# Minibinder variants against a Tianweitania surface antigen domain

The target was the surface antigen domain-containing protein from Tianweitania.

Target sequence: MSKADDVSVTTASIAGGQPADTQMISDQSTIRNAVSQADLSTLDQTGMAWTNDETGSRGAISSISEYADSGATCRKFVVSRESYNGVSLYDGDACLVNGRDWKMRAFKSM

Starting binder: QQERENERREEYEKIAQKMILEYIREMREVKKRGGNGKKEIKKLRKAYIEAMLELSKEMKKQQ

All structures and binding effects here were predicted by computation, and none was measured in a laboratory.

## Helix 1 and the target's strands

The Y12I+E13A+Q17H variant was expected to bind far more weakly than the starting design, the initial running best. Binder Y12 had lain against target R58 and hydrogen-bonded to target E82, while binder E13 and Q17 met target A49, with Q17 also reaching M48. The variant could not be placed reliably. Isoleucine lacks tyrosine's hydroxyl, a possible cost, though the mutations were not tested separately.

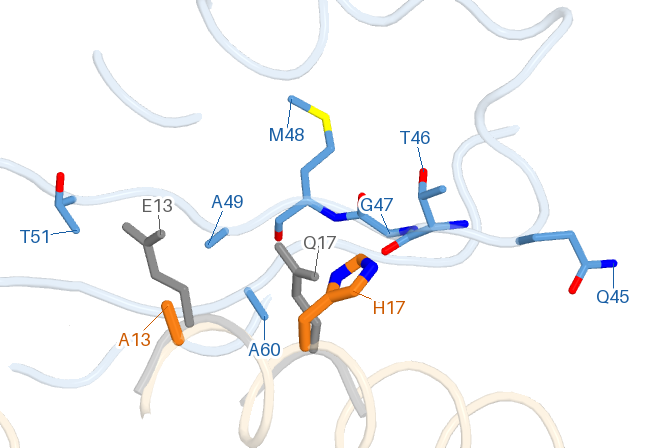
Q17H and E13A near target M48 and A49, overlaid on the earlier pose, with old side chains gray, new ones orange and target residues blue. Here and below, any dashes link polar atoms that lie close in one sampled model; the text goes by what most predictions agree on, which may be fewer bonds.

Per the model, R9Y+L21H+Y23A+R45H probably impaired recognition severely. Binder R9 and L21 had only grazed the target, but Y23 and R45 both rested on target L89, and R45 also hydrogen-bonded to the backbone of target M110. No dependable complex emerged, perhaps because two shorter side chains left L89 uncovered.

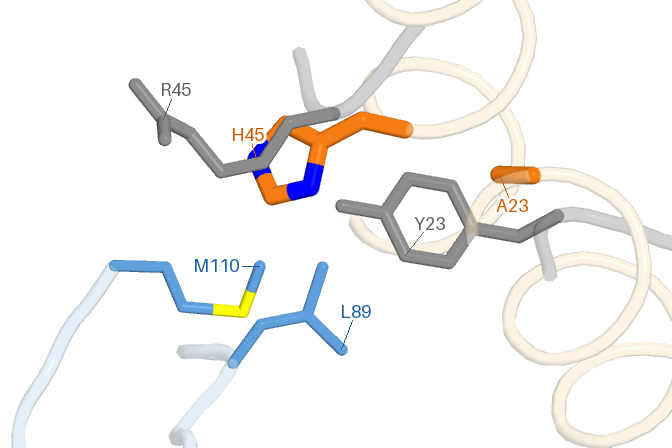
R45H and Y23A beside target L89 and M110, overlaid on the earlier pose.

I20F+Y23F+M27R was logged as likely tighter than the running best in prediction, and took its place. Binder I20 had touched target A60, S62, V78 and V79; the broader phenylalanine kept these and added I61, S80 and L89. Binder F23 reached target M110 as well as L89. Position 27, previously without a lasting contact, now met M110 and formed a salt bridge with target D91.

Elsewhere, binder Y12 and M52 settled against target E82 and binder E13 paired with target R58, while the binder's L53 lost its packing against V87 and its S56 lost a hydrogen bond to E82. Fuller nonpolar coverage and new charge pairs plausibly shared the credit.

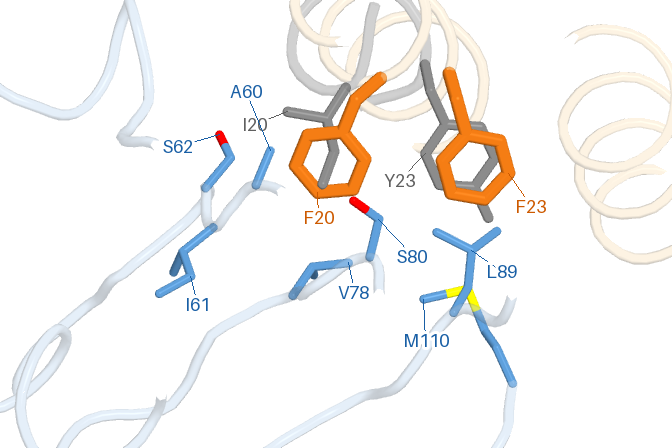
I20F and Y23F with target A60, S62, V78, S80, L89 and M110.

The modeled complex suggested that F20W+L21Y+F23L+L53R greatly loosened binding versus the running best. Its placement was too uncertain to assign contacts. Tryptophan may have been too large for the surface binder F20 covered, but the variant also enlarged binder L21 beside target T46, removed the ring against target L89 and put a charge near target V87.

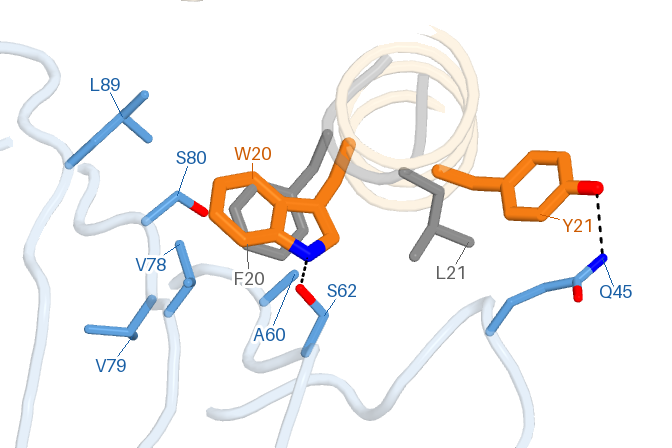
F20W and L21Y near target Q45, A60, V78 and L89.

## Helix 2 and the target's E82 to M110 region

For R45K+A47E+Y48F, the predicted binding verdict was neutral, and the running best stayed. Binder K45, long and positive like arginine, kept the contacts with target L89 and M110, including the backbone hydrogen bond. Binder F48 lay against target S80 and L89 as tyrosine had, and position 47 stayed clear of the target. Conserved chemistry apparently preserved the interface.

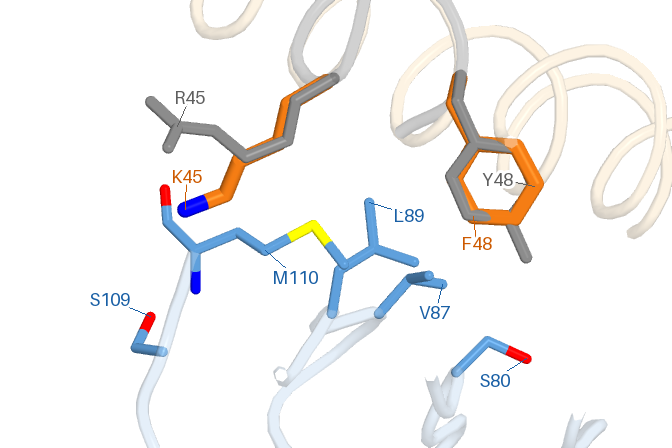
R45K and Y48F with target S80, L89 and M110.

K60Y seemed, in prediction, to diminish affinity sharply. Neither lysine nor tyrosine at this helix 2 position made a lasting contact with the target, so the contacts did not explain the loss.

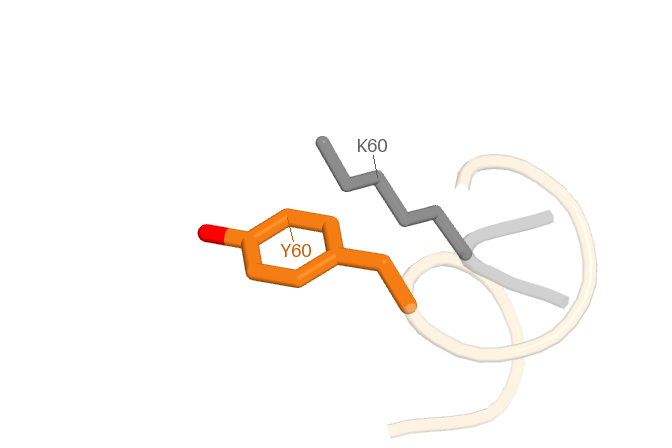
K60Y, with no target residue close enough to be drawn.

The M52Y variant was expected to bind much more weakly than the running best. Binder M52 had fitted against target E82 and V87, and this single mutation left no trustworthy binding arrangement. A flexible methionine can adapt to a space that a rigid, wider ring may not fit.

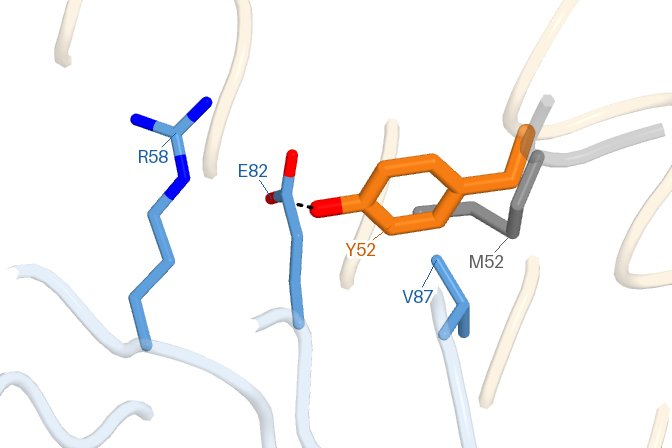
M52Y beside target R58, E82 and V87.

## The helix 1 face from target R58 to S63

Per the model, Y12H+F20W+L21H probably damaged recognition badly, leaving the binder's position unresolved. Histidine at binder position 12 may have been too short to reproduce tyrosine's hydrogen bond to target E82, and at 21 it put a polar ring where leucine had met target T46. F20W again came with other mutations, so its own cost remained unknown.

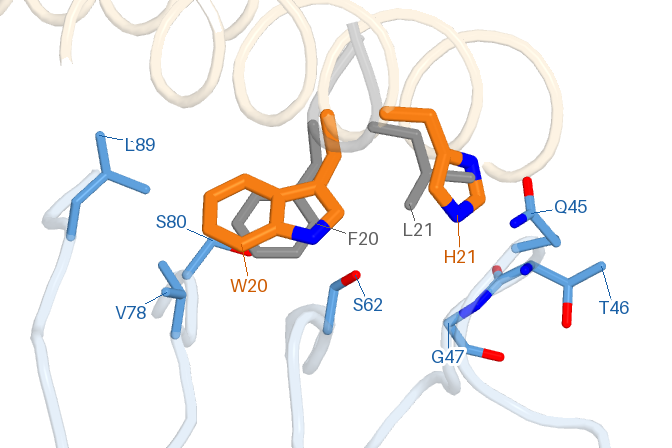
F20W and L21H near target T46, S62, V78 and L89, overlaid on the earlier pose.

Q2A+E13T+I24V+R28K was entered as likely far tighter in prediction, and became the running best. Binder T13 gave up glutamate's salt bridge with target R58 and only brushed target A49. Binder V24 kept isoleucine's contact with target V78, K28 came lightly against target S63, and position 2 remained away from the interface. These contacts did not account for so large a gain, though they showed that the salt bridge was dispensable in this combination.

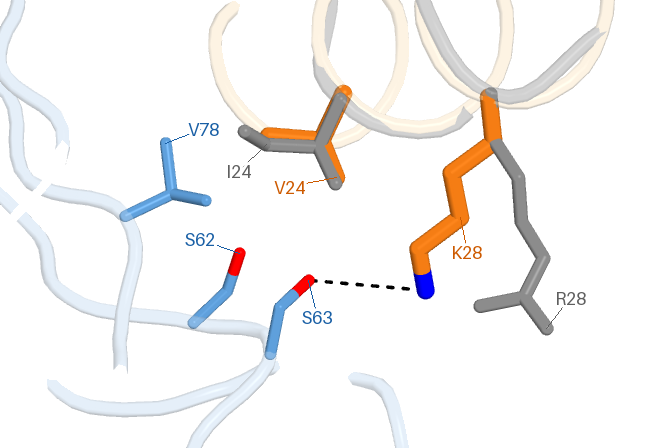
I24V and R28K near target S62, S63 and V78, with the old binder overlaid on the new pose.

Modeling suggested that Y12T+F20Y+F23Y+K42T loosened binding drastically, and yielded no credible complex. Threonine probably could not span the distance from binder position 12 to target E82, and a hydroxyl on ring 20 might have been buried without a partner. Binder Y23 had been accommodated in the starting design, and K42 had no lasting target contact, making those two mutations weaker suspects.

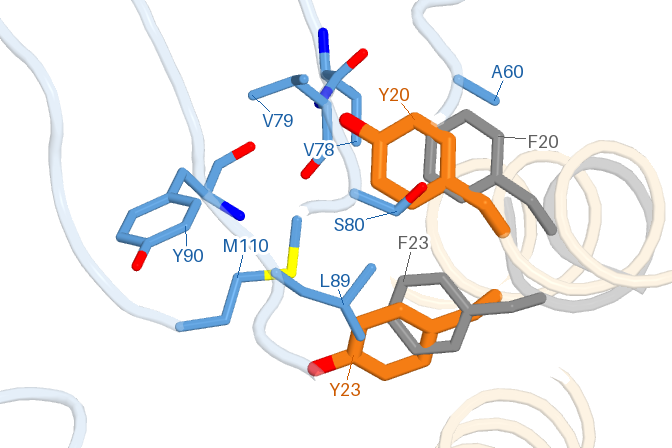
F20Y and F23Y near target V78, S80, L89 and M110, overlaid on the earlier pose.

Looking at A16G+Q17T+F20V+K42E, the computed verdict was strongly unfavorable, with no reliable placement. Binder A16 and Q17 had only skimmed the target and K42 had stood apart, whereas F20 had spread across the strands carrying target A60 and V78. Valine could cover much less of that surface, and glycine may also have destabilized helix 1.

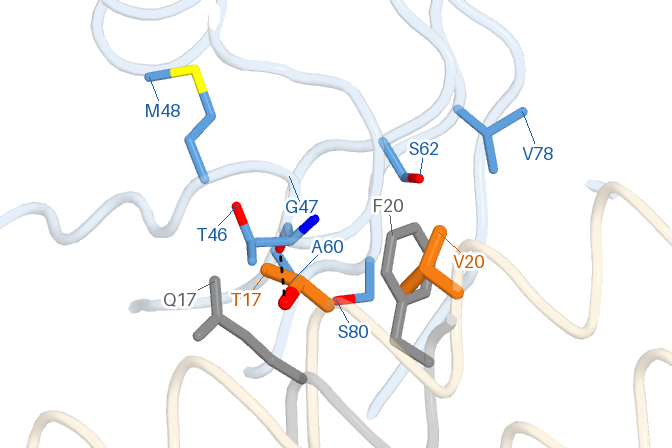
F20V and Q17T near target T46, A60, S62 and V78.

## Both helices around target S80 and L89

Q17I+R45I+Y48I+M52Y seemed to reduce predicted affinity steeply, and its binding geometry was uncertain. Isoleucine could not supply binder R45's side-chain hydrogen bond to the target M110 backbone, and it replaced the ring of binder Y48 against target S80 and L89. Since M52Y alone had already caused a large loss, the result said little about the three isoleucines.

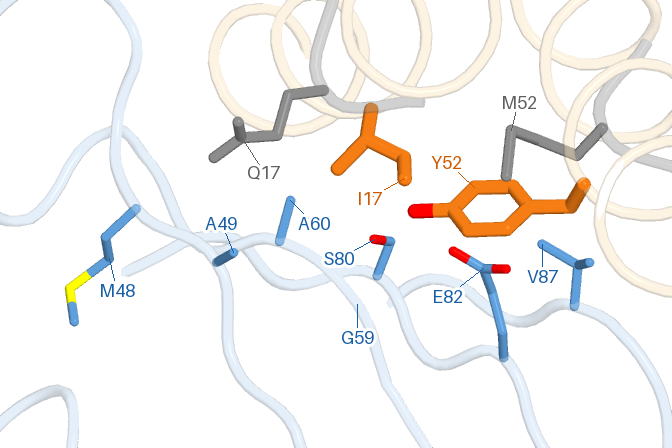
M52Y and Q17I near target A49, E82 and V87, overlaid on the earlier pose.

The Y12W+Q17K+F20Q+R45Y variant was expected to bind far less tightly than the running best, and the model could not settle on a complex. Glutamine put a polar amide where binder F20 had covered target A60, V78 and L89, a plausible penalty. The new rings at binder positions 12 and 45 may also have disrupted the hydrogen bonds to target E82 and M110.

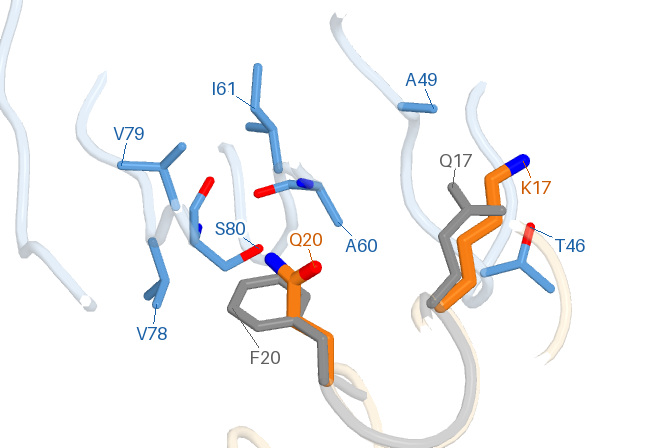
F20Q and Q17K near target A49, A60, V78 and S80, overlaid on the earlier pose.

According to the model, Y12W+F20Y+F23L+Y48L probably impaired recognition heavily. No convincing arrangement was found after all four of the binder's contacting aromatics changed. Those at 20, 23 and 48 had all converged on target L89, so two leucines and an added hydroxyl may have spoiled that shared fit.

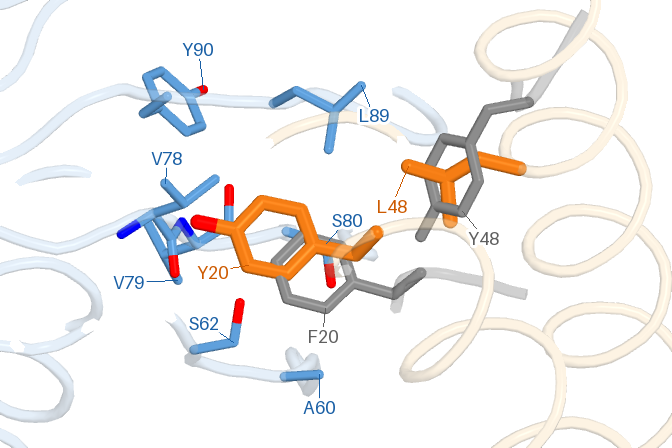
F20Y and Y48L near target V78, S80 and L89, overlaid on the earlier pose.

A16G+F20A+G35P+S56R was logged as likely much looser than the running best, with no well-defined predicted complex. Alanine removed the ring behind binder F20's broad contact with the target strands. Binder G35 and S56 had made no lasting target contact, but proline in the connecting loop, together with glycine in helix 1, could have disturbed the binder's fold.

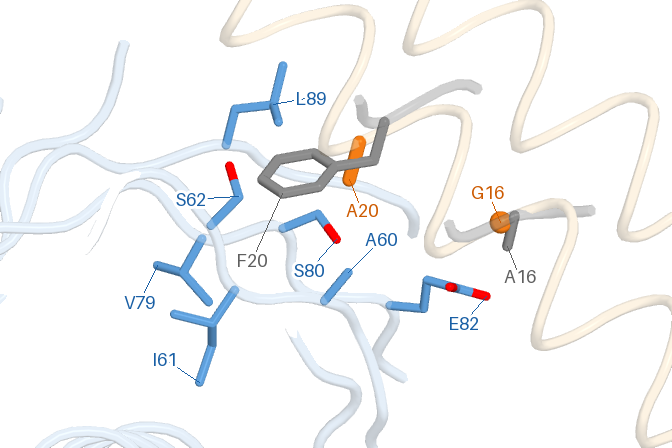
F20A and A16G near target A60, S80, E82 and L89, overlaid on the earlier pose.

## The flanks of the interface

The modeled complex suggested that K42G left binding essentially unchanged, and the mutation was not carried forward. This helix 2 position had no persistent target contact before or after, consistent with its lysine contributing little.

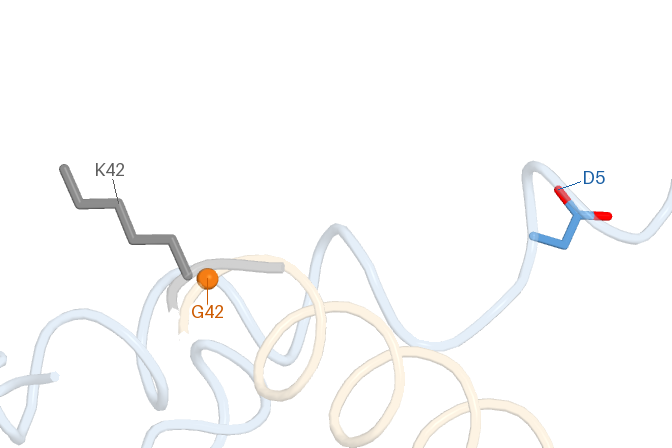
K42G with target D5.

For L21S+F23H+K38E+M52R, the predicted verdict was highly unfavorable. Binder R52 formed a salt bridge with target E82 while still meeting V87, S21 kept the contact with target T46, and position 38 stayed out of the interface. Binder Q17 also gained contact with target M48, and binder Y48 and S56 hydrogen-bonded to target S80 and E82, respectively.

However, binder H23 only grazed target L89 and no longer reached M110, binder R27 lost its salt bridge with target D91, and binder Y12 lost its packing against E82. The new polar contacts apparently did not make up for these losses.

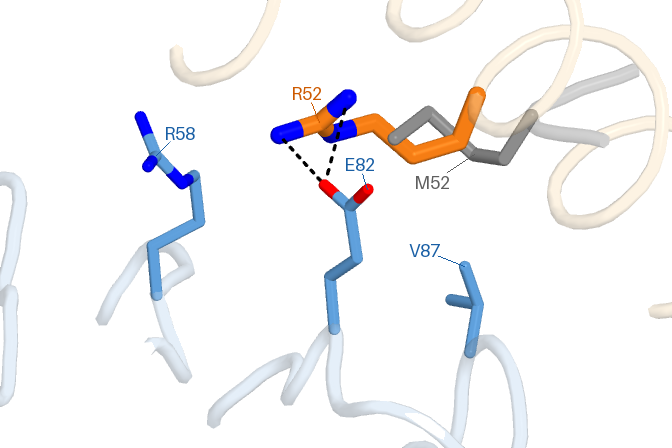
M52R with target R58, E82 and V87.

Q17V seemed to enhance predicted affinity, and became the running best. Binder Q17 had made only glancing contact with target T46, G47, M48, A49 and A60, whereas valine sat firmly against A49. A compact nonpolar side chain probably suited that alanine's methyl group better than a long polar one. The similar threonine and isoleucine had been tried only alongside F20V and M52Y, respectively, among other mutations, which could have masked any benefit.

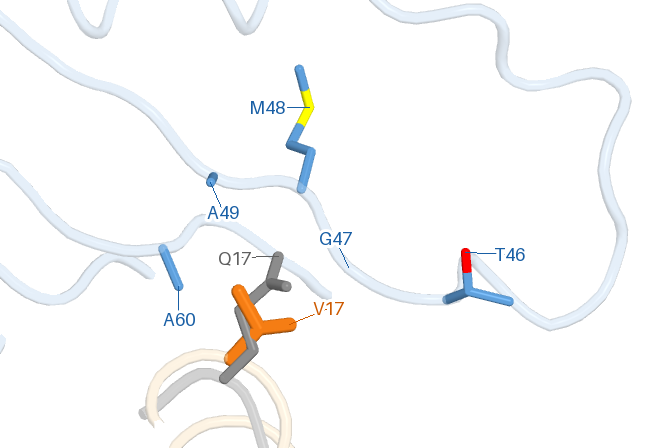
Q17V with target T46, G47, M48, A49 and A60.

The Y48F variant was expected to bind about as tightly as the running best, and was not kept. Binder Y48 had by then acquired a hydrogen bond to target S80. Phenylalanine lost that bond but still lay against target S80 and L89, suggesting that the ring mattered more than its hydroxyl.

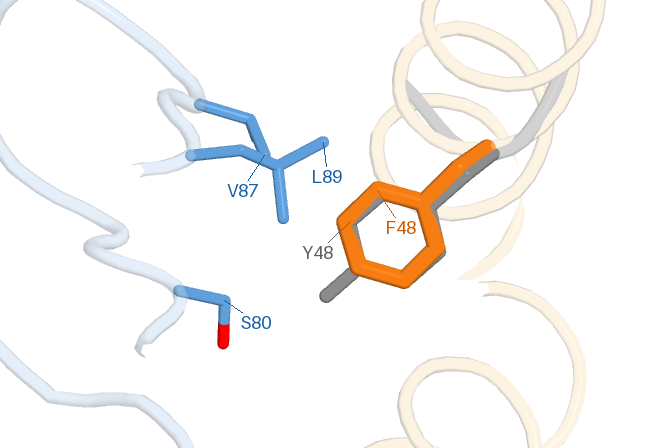
Y48F with target S80, V87 and L89.

## What the predictions favored

The best design overall carried Q2A+E13T+Q17V+I20F+Y23F+I24V+M27R+R28K. It had a confidently modeled interface and was predicted to bind far better than the start.

Final binder: QAERENERREEYTKIAVKMFLEFVRERKEVKKRGGNGKKEIKKLRKAYIEAMLELSKEMKKQQ

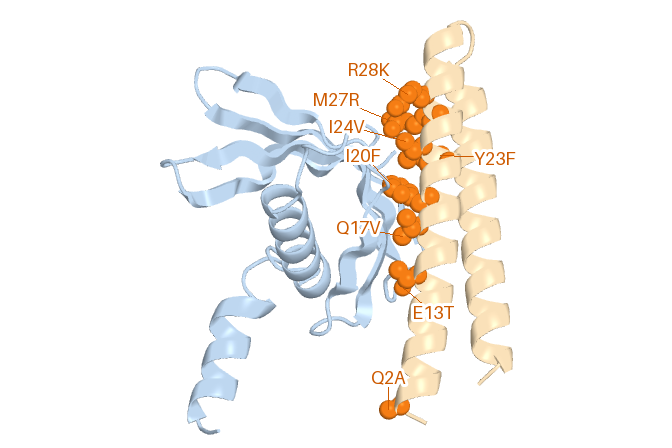
The final complex, with the target pale blue, the binder pale orange and side chains that differed from the start as orange spheres.

The predictions favored a largely nonpolar center, with binder F20 spread over the target's A60 to S62 and V78 to S80 strands, and binder F20, F23 and an aromatic at 48, either tyrosine or phenylalanine, gathered around target L89. Beside these, they favored a compact valine at 17 against target A49 and flexible methionine at 52 against target E82 and V87. Binder L21 covered target T46, and binder I49 and L53 completed the contact with V87.

Around that center, the favored design had binder Y12 hydrogen-bonded to target E82, binder R27 paired with target D91, and a long positive side chain at 45 reaching the target M110 backbone, where arginine and lysine both served.

The clearest mutations to avoid were M52Y and the unexplained K60Y, each predicted to be very costly alone. Variants that replaced Y12 or F20, or removed the six-membered ring at 23 or 48, were also consistently disfavored, although those mutations always came in combination.